The target is a bacterial retroviral-like aspartic protease, possibly a single domain of the full protein.

Target sequence: MGILVKQVVLRGDKGQVELDGMFDTGATYSVIRKDIAEQIATVIPLDEPITLRTAERGRQLTVTHRVVLTIWLNGYRLSDEFLVLEELSRPVLIGAATMQKWRIRLDMANEEVIVDPTATELWLL

Starting minibinder sequence: SERLLPNIIFTRNADGSLDVTLDEDSHLHVARDPDGDVTATFTSDSDDVPDFRWIQNGVEVVIRDGEVTVNRLQ

Co-folded model of the target and the binder:
């Protein structure tokens, strides 16, 4: 299970901010703290709640909202939805689903977040 | 590498102003005056001042080398 922290630029429909992105292969979905999400994007209700399991045994969180964000990382423009949490120890967490979507891998030996350049080539066939 | 801000907090006040706690020593206050202009006040109790950039509604707030600038974007 790997964790790296790298600065990203998050952009939504209302604004953008430079923040520490925690890349965590142990987290399924990307999440953002509500105080930040409200500043940069329209917060959108989910059609059905999502239950998240936490590392704290027996604790679950129910998520009812999301935002859609552009992620600028290492000169690459990425995007995904982020689940909105009121309480989160970090400003933003980038999870495995986002990393798989964009073929992002973590180089733990060099402490680098690697974006596959071909993942950002967009096609309409 | 860039200085990390793991404990950053944004607080929207009842009057519409925004307080940003960048770290335990560094704080940013952003407000709109009656003419609609945006002002920013940065204070820090530390010589180790974070860099920071935030954009909202066409206004950019930048902290670099302990200096705060406010720019209106097109």
């Amino acid at each position: 299970m790997g964790i790296l922290v790298k600065q990203v630029v998050l952009r939504g429909d209302k604004g953008q901010v430079e923040l520490d992105g925690m890349f965590d292969t142990g987290a399924t979905y990307s999440v953002i703290r509500k105080d930040i999400a409200e500043q940069i994007a329209t917060v959108i209700p989910l059609d059905e709640p999502i239950t998240l399991r936490t590392a704290e045994r027996g604790r679950q969180l129910t998520v009812t909202h999301r935002v859609v964000l552009t992620i600028w990382l290492n000169g690459y423009r990425l995007s995904d939805e982020f689940l909105v949490l009121e309480e989160l120890s970090r400003p933003v967490l980038i999870g495995a689903a986002t990393m798989q979507k964009w073929r992002i891998r973590l180089d733990m030996a060099n402490e680098e977040v690697i974006v596959d350049p071909t993942a950002t080539e967009l096609w309409l066939l | 590498s860039e200085r990390l801000l793991p404990n950053i907090i944004f607080t929207r006040n009842a009057d519409g102003s925004l307080d940003v706690t960048l770290d335990e020593d560094s704080h940013l206050h952003v407000a709109r005056d009656p003419d609609g202009d945006v002002t920013a006040t940065f204070t820090s109790d530390s010589d180790d001042v974070p860099d920071f950039r935030w954009i909202q509604n066409g206004v950019e707030v930048v902290i670099r080398d302990g200096e705060v600038t406010v720019n209106r974007l097109q």

All structures and binding effects here are computed, not measured, and reflect how a structure prediction model judges the interface.

Q: Should I expect the binder mutation Asn7Asp to boost binding?

A: No, expect a decline. The mutation puts a negative charge in a binder loop. Neither the starting design nor the variant docks reliably in the model, so contacts cannot explain the drop. Asn7 stays.

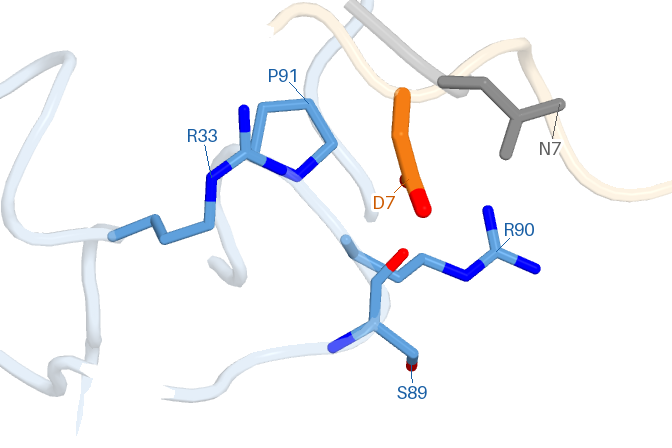
Asn7Asp near target Arg33, Ser89, Arg90 and Pro91, with the old side chain gray, the new one orange and target residues blue. Only one of the repeated predictions is pictured each time, with dashes for its possible hydrogen bonds; the text goes by what most predictions agree on, which may be fewer bonds.

Q: Good or bad for binding: Pro6Arg?

A: Neither, by prediction. Swapping a rigid loop proline for a flexible, positive arginine leaves the binder's placement just as uncertain, and the mutation is not kept.

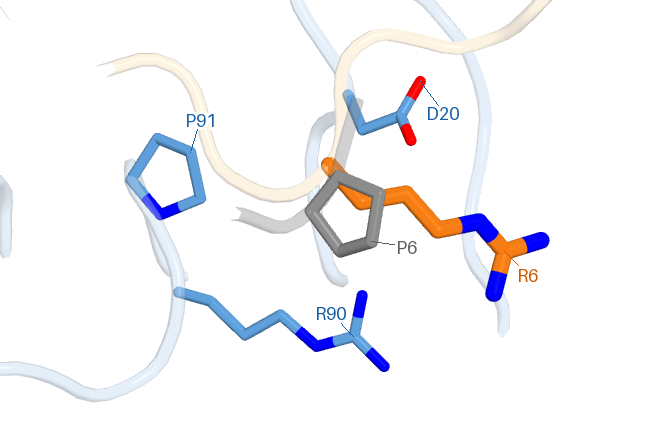
Pro6Arg near target Asp20, Arg90 and Pro91.

Q: Does Ile55Phe do anything to binding at all?

A: Yes, it is predicted to weaken it. An aromatic ring replaces a branched side chain in the binder's fifth strand, but with no dependable docking the cause is unclear. Ile55 stays.

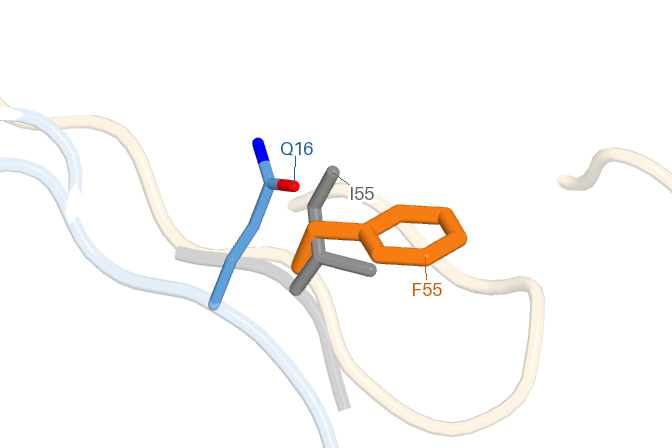
Ile55Phe beside target Gln16.

Q: How would Phe10Arg, Arg12Asn and Ile55Gln together change the interaction with the target?

A: They would likely weaken it. Hydrophobic residues in the first and fifth strands turn polar, and a positive charge moves along the first. The binder still has no settled position and no single mutation can be blamed. All are discarded.

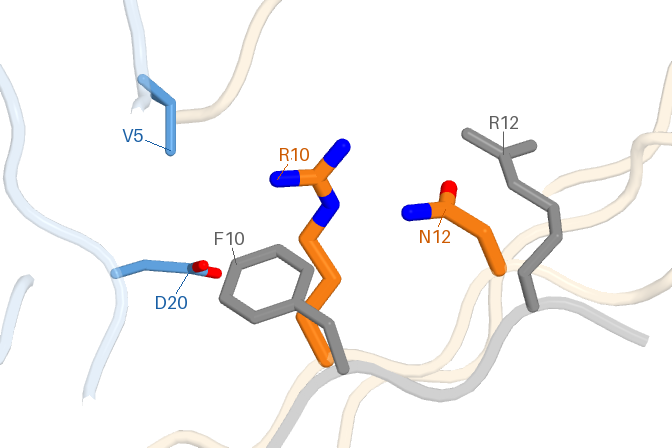
Phe10Arg and Arg12Asn with target Val5 and Asp20, the old binder overlaid on the new pose.

Q: Should I expect Pro6Asp, Phe10Tyr and Gln56Pro together to boost binding?

A: No, expect a decline. Proline at 56 removes a backbone NH from a strand, which often disturbs a sheet, but the other mutations could equally be responsible. Docking remains uncertain, and the starting design stands.

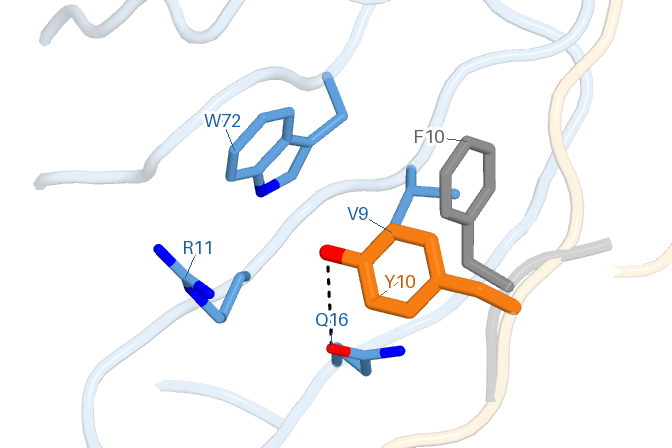
Phe10Tyr with target Val9, Arg11, Gln16 and Trp72, the old binder overlaid on the new pose.

Q: Good or bad for binding: Leu5His?

A: Neither good nor bad, in the model. Leu5 had no trustworthy contacts, whereas His5, in the binder's loop, shows a backbone hydrogen bond to target Asp20. That brings no clear gain, so the mutation is set aside.

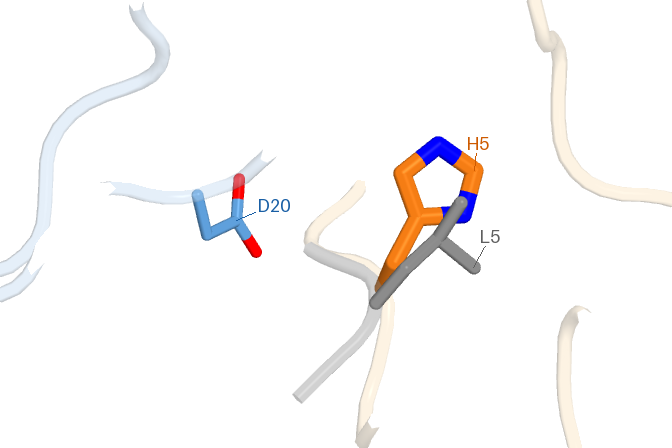
Leu5His beside target Asp20.

Q: Does Gln56Ser do anything to binding at all?

A: Yes, it is predicted to strengthen it. With glutamine at this fifth-strand position, the binder could not be placed with confidence. Ser56 hydrogen-bonds to the backbone of Gln39, in a target helix. A short hydroxyl side chain may fit this spot where a longer amide does not. This variant becomes the best design so far.

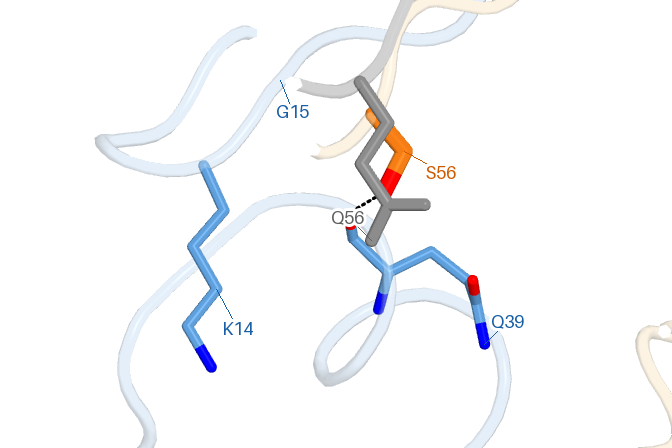
Gln56Ser near target Lys14, Gly15 and Gln39.

Q: With Ser56 in place, how would Leu5His change the interaction?

A: It would likely strengthen it. Leu5 offered only a backbone hydrogen bond to target Asp20. His5 keeps that, hydrogen-bonds to target Gln7, and rests against Gln7, Glu18 and Leu19. Its flat, polar ring seems suited to this partly polar strand surface, though the benefit appears only with Ser56 present. His5 is carried forward.

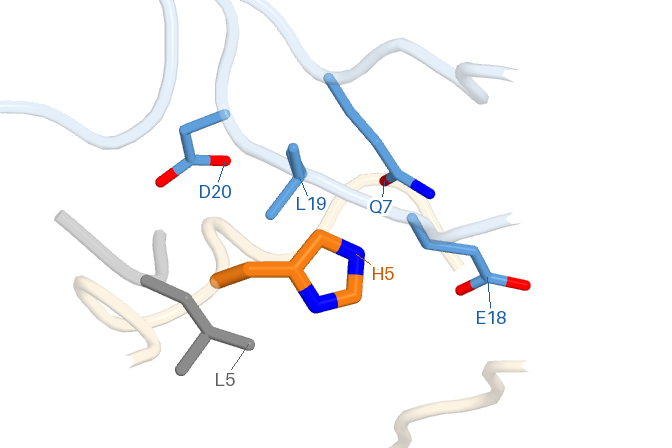
Leu5His among target Gln7, Glu18, Leu19 and Asp20.

Q: Should I expect Ile9Ser to boost binding?

A: No, expect a decline. Either residue, in the binder's first strand, only grazes target Arg33 and Asp35. The changes lie next door: binder Ile8 gains contact with target Pro91, while binder Asn7 loses its hydrogen bond to the backbone of target Ser89. The loop may have shifted unfavorably. Ile9 stays.

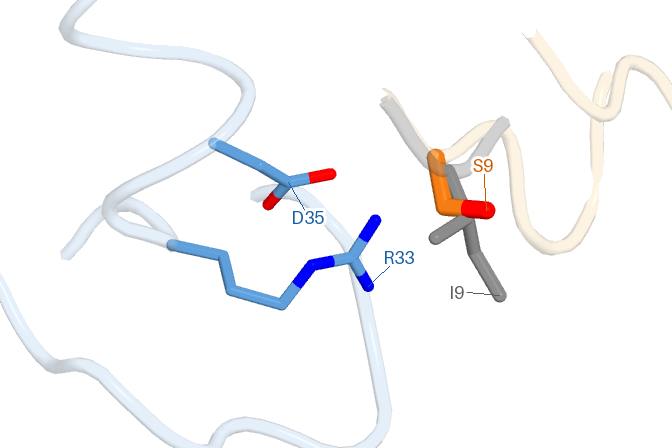
Ile9Ser near target Arg33 and Asp35.

Q: Good or bad for binding: Ile8Thr?

A: Bad, and by a large predicted margin. Ile8, in the loop, made a backbone hydrogen bond to target Arg33, and with threonine the model no longer places the binder reliably. Threonine could make the same backbone bond, so the contacts do not explain the loss. The variant is dropped.

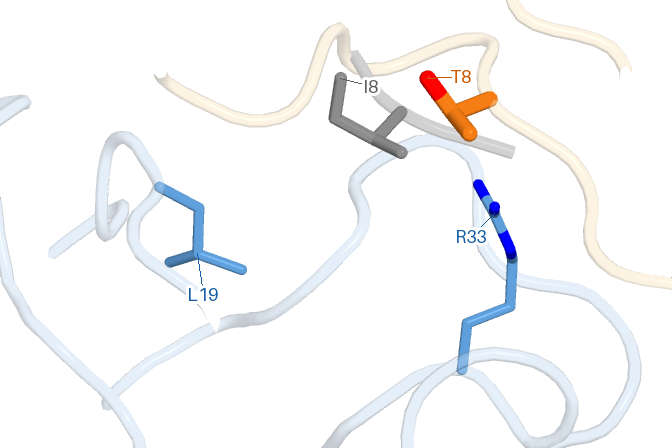
Ile8Thr near target Leu19 and Arg33.

Q: Does Phe10Ile do anything to binding at all?

A: Yes, it is predicted to weaken it greatly. From the first strand, Phe10 lay against Asp35, Ile36 and Gln39 of the target helix and made a backbone hydrogen bond to Asp35. With isoleucine, the docking becomes unreliable. A smaller, branched side chain probably cannot cover the helix as the ring does. Phe10 stays.

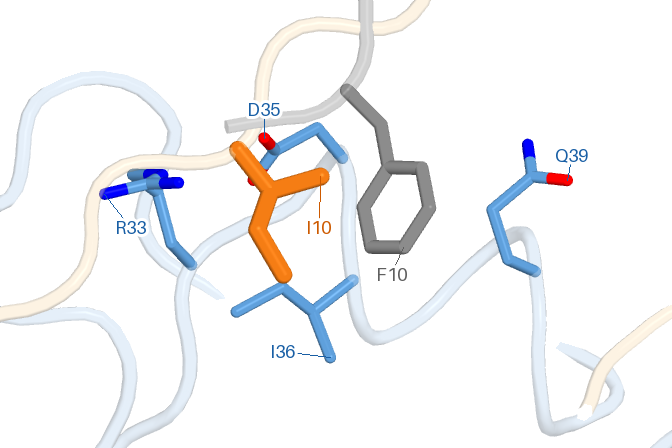
Phe10Ile near target Arg33, Asp35, Ile36 and Gln39.

Q: How would Trp54Ile change the interaction?

A: It would likely weaken it sharply. Trp54, in the fifth strand, leaned on target Val17, while the isoleucine variant has no convincing placement. Isoleucine is also hydrophobic, so its shape, branched right next to the backbone, may be the problem. It is not kept.

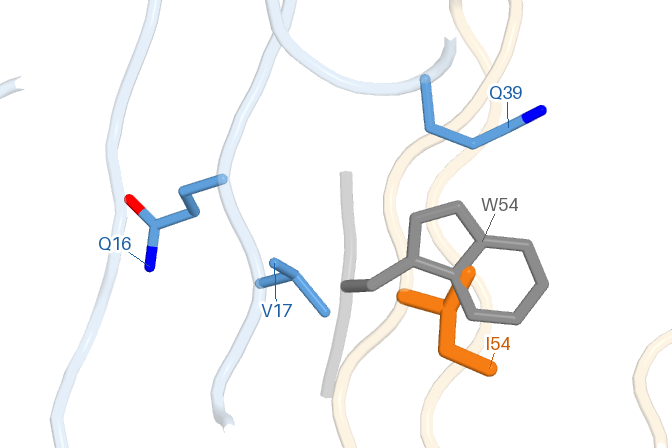
Trp54Ile near target Gln16, Val17 and Gln39, the variant overlaid on the earlier design's pose.

Q: Should I expect Pro6Arg, Ile8Thr and Ile9Ser together to boost binding?

A: Yes, a boost is likely. Pro6 had no lasting contact, but Arg6 makes a backbone hydrogen bond to target Asp20. Thr8 retains the backbone bond to target Arg33 and settles against target Leu19. Ser9 brushes target Ile36 as well as Arg33 and Asp35.

Elsewhere, binder His5 meets target Val5, and target Glu18 gains a backbone hydrogen bond from binder Arg53 and a salt bridge with binder Arg64. Binder Leu4 and His5 let go of target Asp20, and binder Phe10 stops packing against target Asp35.

Individually, these mutations looked neutral or harmful in the designs where they were tried. Removing proline frees a backbone NH and may let the loop resettle around the smaller residues, but none earns the credit alone. All three enter the best design so far.

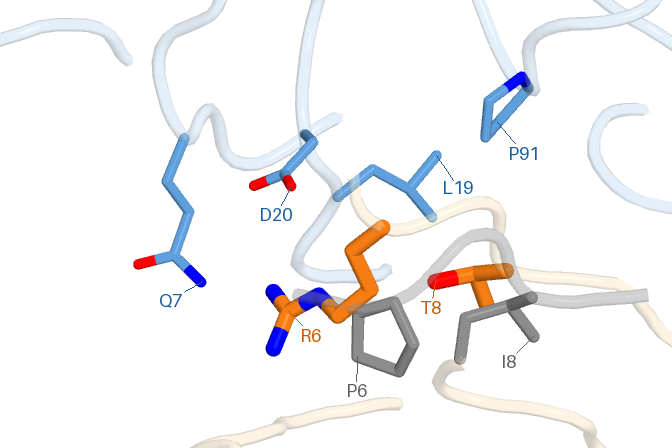
Ile8Thr and Pro6Arg near target Gln7, Leu19, Asp20 and Pro91.

Q: Good or bad for binding: Ser9His, Arg12Asn and Ile55Leu together?

A: Bad, by prediction. His9 presses on target Arg33, which Ser9 only skimmed. Asn12, like Arg12, scarcely reaches target Gln39. Leu55 preserves Ile55's packing and backbone-to-backbone hydrogen bond with target Gln16. These contacts do not account for the decline, and the variant is dropped.

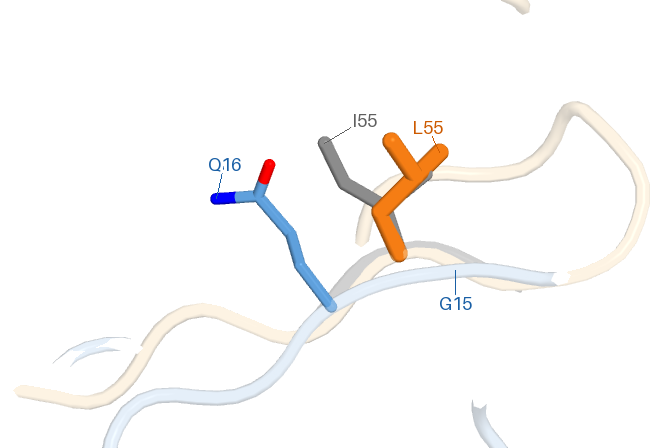
Ile55Leu beside target Gly15 and Gln16.

Q: Do Phe10Met, Leu18Phe and Arg64Lys together do anything to binding at all?

A: Yes, they are predicted to weaken it severely. Binder Phe10 and Leu18, on the first and second strands, both touched target Gln39, with Phe10 also covering Ile36. Arg64, on the sixth strand, paired with target Glu18. The variant cannot be docked with confidence. Losing the ring at 10 fits the Phe10Ile result, but crowding at 18 or a poorer salt bridge could contribute. None is kept.

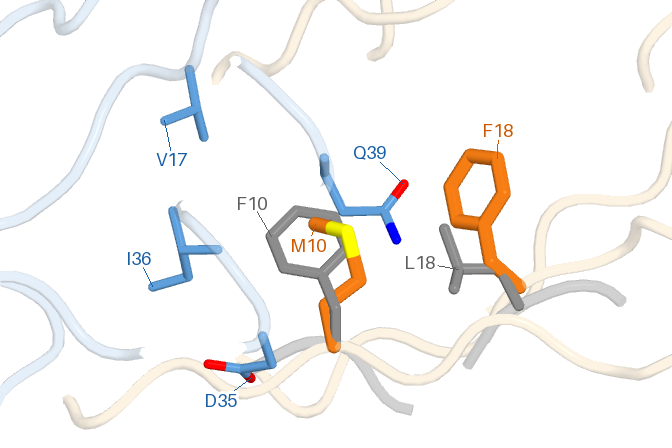
Phe10Met and Leu18Phe near target Val17, Asp35, Ile36 and Gln39.

Q: How would Trp54Leu change the interaction?

A: It would likely strengthen it. Leu54 keeps tryptophan's contact with target Val17. Binder Phe10 regains its packing against target Asp35, and binder Arg12 hydrogen-bonds to target Gln39, although binder Arg53 gives up a backbone hydrogen bond to target Glu18.

A smaller residue may let the binder sit closer to the helix. Size is unlikely to be the whole story, given the isoleucine result. Leucine branches farther from the backbone and may fit better, though the loop also changed between those tests. Leu54 is carried forward.

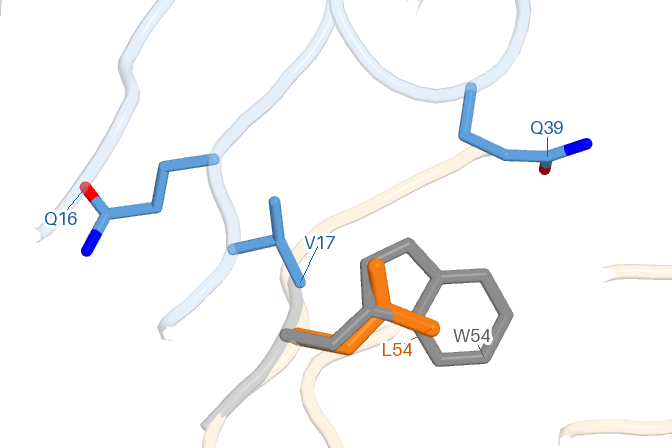
Trp54Leu near target Gln16, Val17 and Gln39.

Q: Should I expect Asn7Asp to boost binding in the best design so far?

A: No, expect a decline. Asn7 hydrogen-bonded to target Arg33 and to the backbone of target Ser89. Asp7 only brushes the target's Ser89 to Pro91 loop, and binder Arg6 loses a backbone hydrogen bond to target Arg90. No salt bridge to Arg33 appears. Asparagine can both donate and accept hydrogen bonds, and aspartate probably lacks the donor this site needs. Asn7 stays.

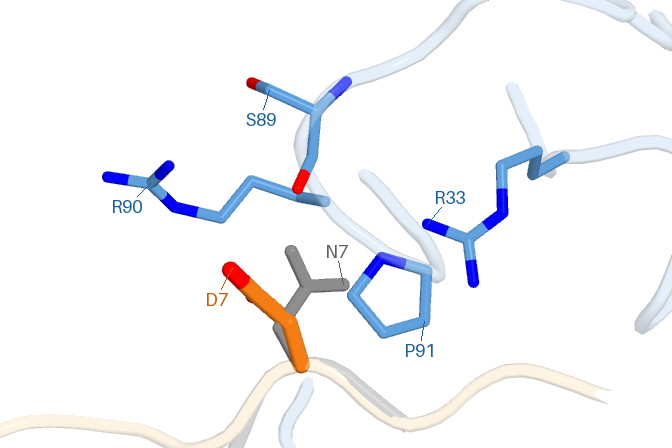
Asn7Asp near target Arg33, Ser89, Arg90 and Pro91.

Q: Good or bad for binding: His5Gln, Asn7Pro and Phe52Leu together?

A: Very bad, in the model. His5 sat against target Val5, Asn7 linked target Arg33 and Ser89, and Phe52, in the fifth strand, rested on target Val17. The variant has no reliable position. Proline cannot reproduce asparagine's hydrogen bonds, a plausible cause, but the effects cannot be separated. All are discarded.

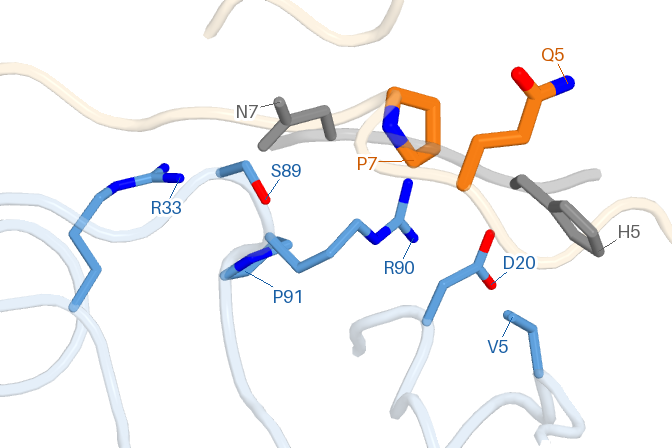
His5Gln and Asn7Pro near target Val5, Asp20, Arg33, Ser89, Arg90 and Pro91, the variant overlaid on the earlier design's pose.

The best design overall carries Leu5His, Pro6Arg, Ile8Thr, Ile9Ser, Trp54Leu and Gln56Ser. It is predicted to bind far better than the start, with a confidently modelled interface.

Final sequence: SERLHRNTSFTRNADGSLDVTLDEDSHLHVARDPDGDVTATFTSDSDDVPDFRLISNGVEVVIRDGEVTVNRLQ

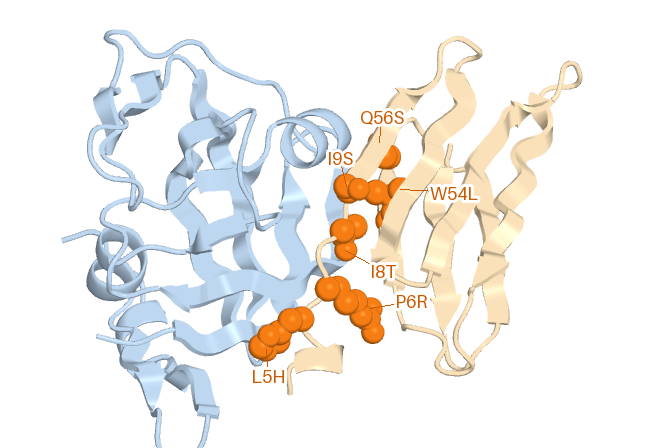
The final complex, with the target pale blue, the binder pale orange and side chains that differ from the start as orange spheres.

Against this target, the predictions favor a binder that engages three neighboring surfaces. Along the target's Gln16 to Glu18 strand, binder Arg53 and Ile55 pair backbone to backbone, hydrophobic Phe52 and Leu54 cover Val17, and positive Arg64 meets Glu18. At the target helix, they favor an aromatic ring at binder position 10, a small hydroxyl at 56 for the Gln39 backbone, and Arg12 bonding to Gln39. In the binder's loop, they favor His5 against target Val5, a neutral amide at 7 bridging target Arg33 and Ser89, and Arg6, Thr8 and Ser9 as a set, with backbone bonds to target Asp20, Arg33 and Arg90.

The predictions disfavor aspartate at binder position 7, isoleucine at 10 or 54, and introducing Thr8 or Ser9 alone. Phenylalanine at 55 also looks unfavorable, though it was tried only in a design of uncertain placement.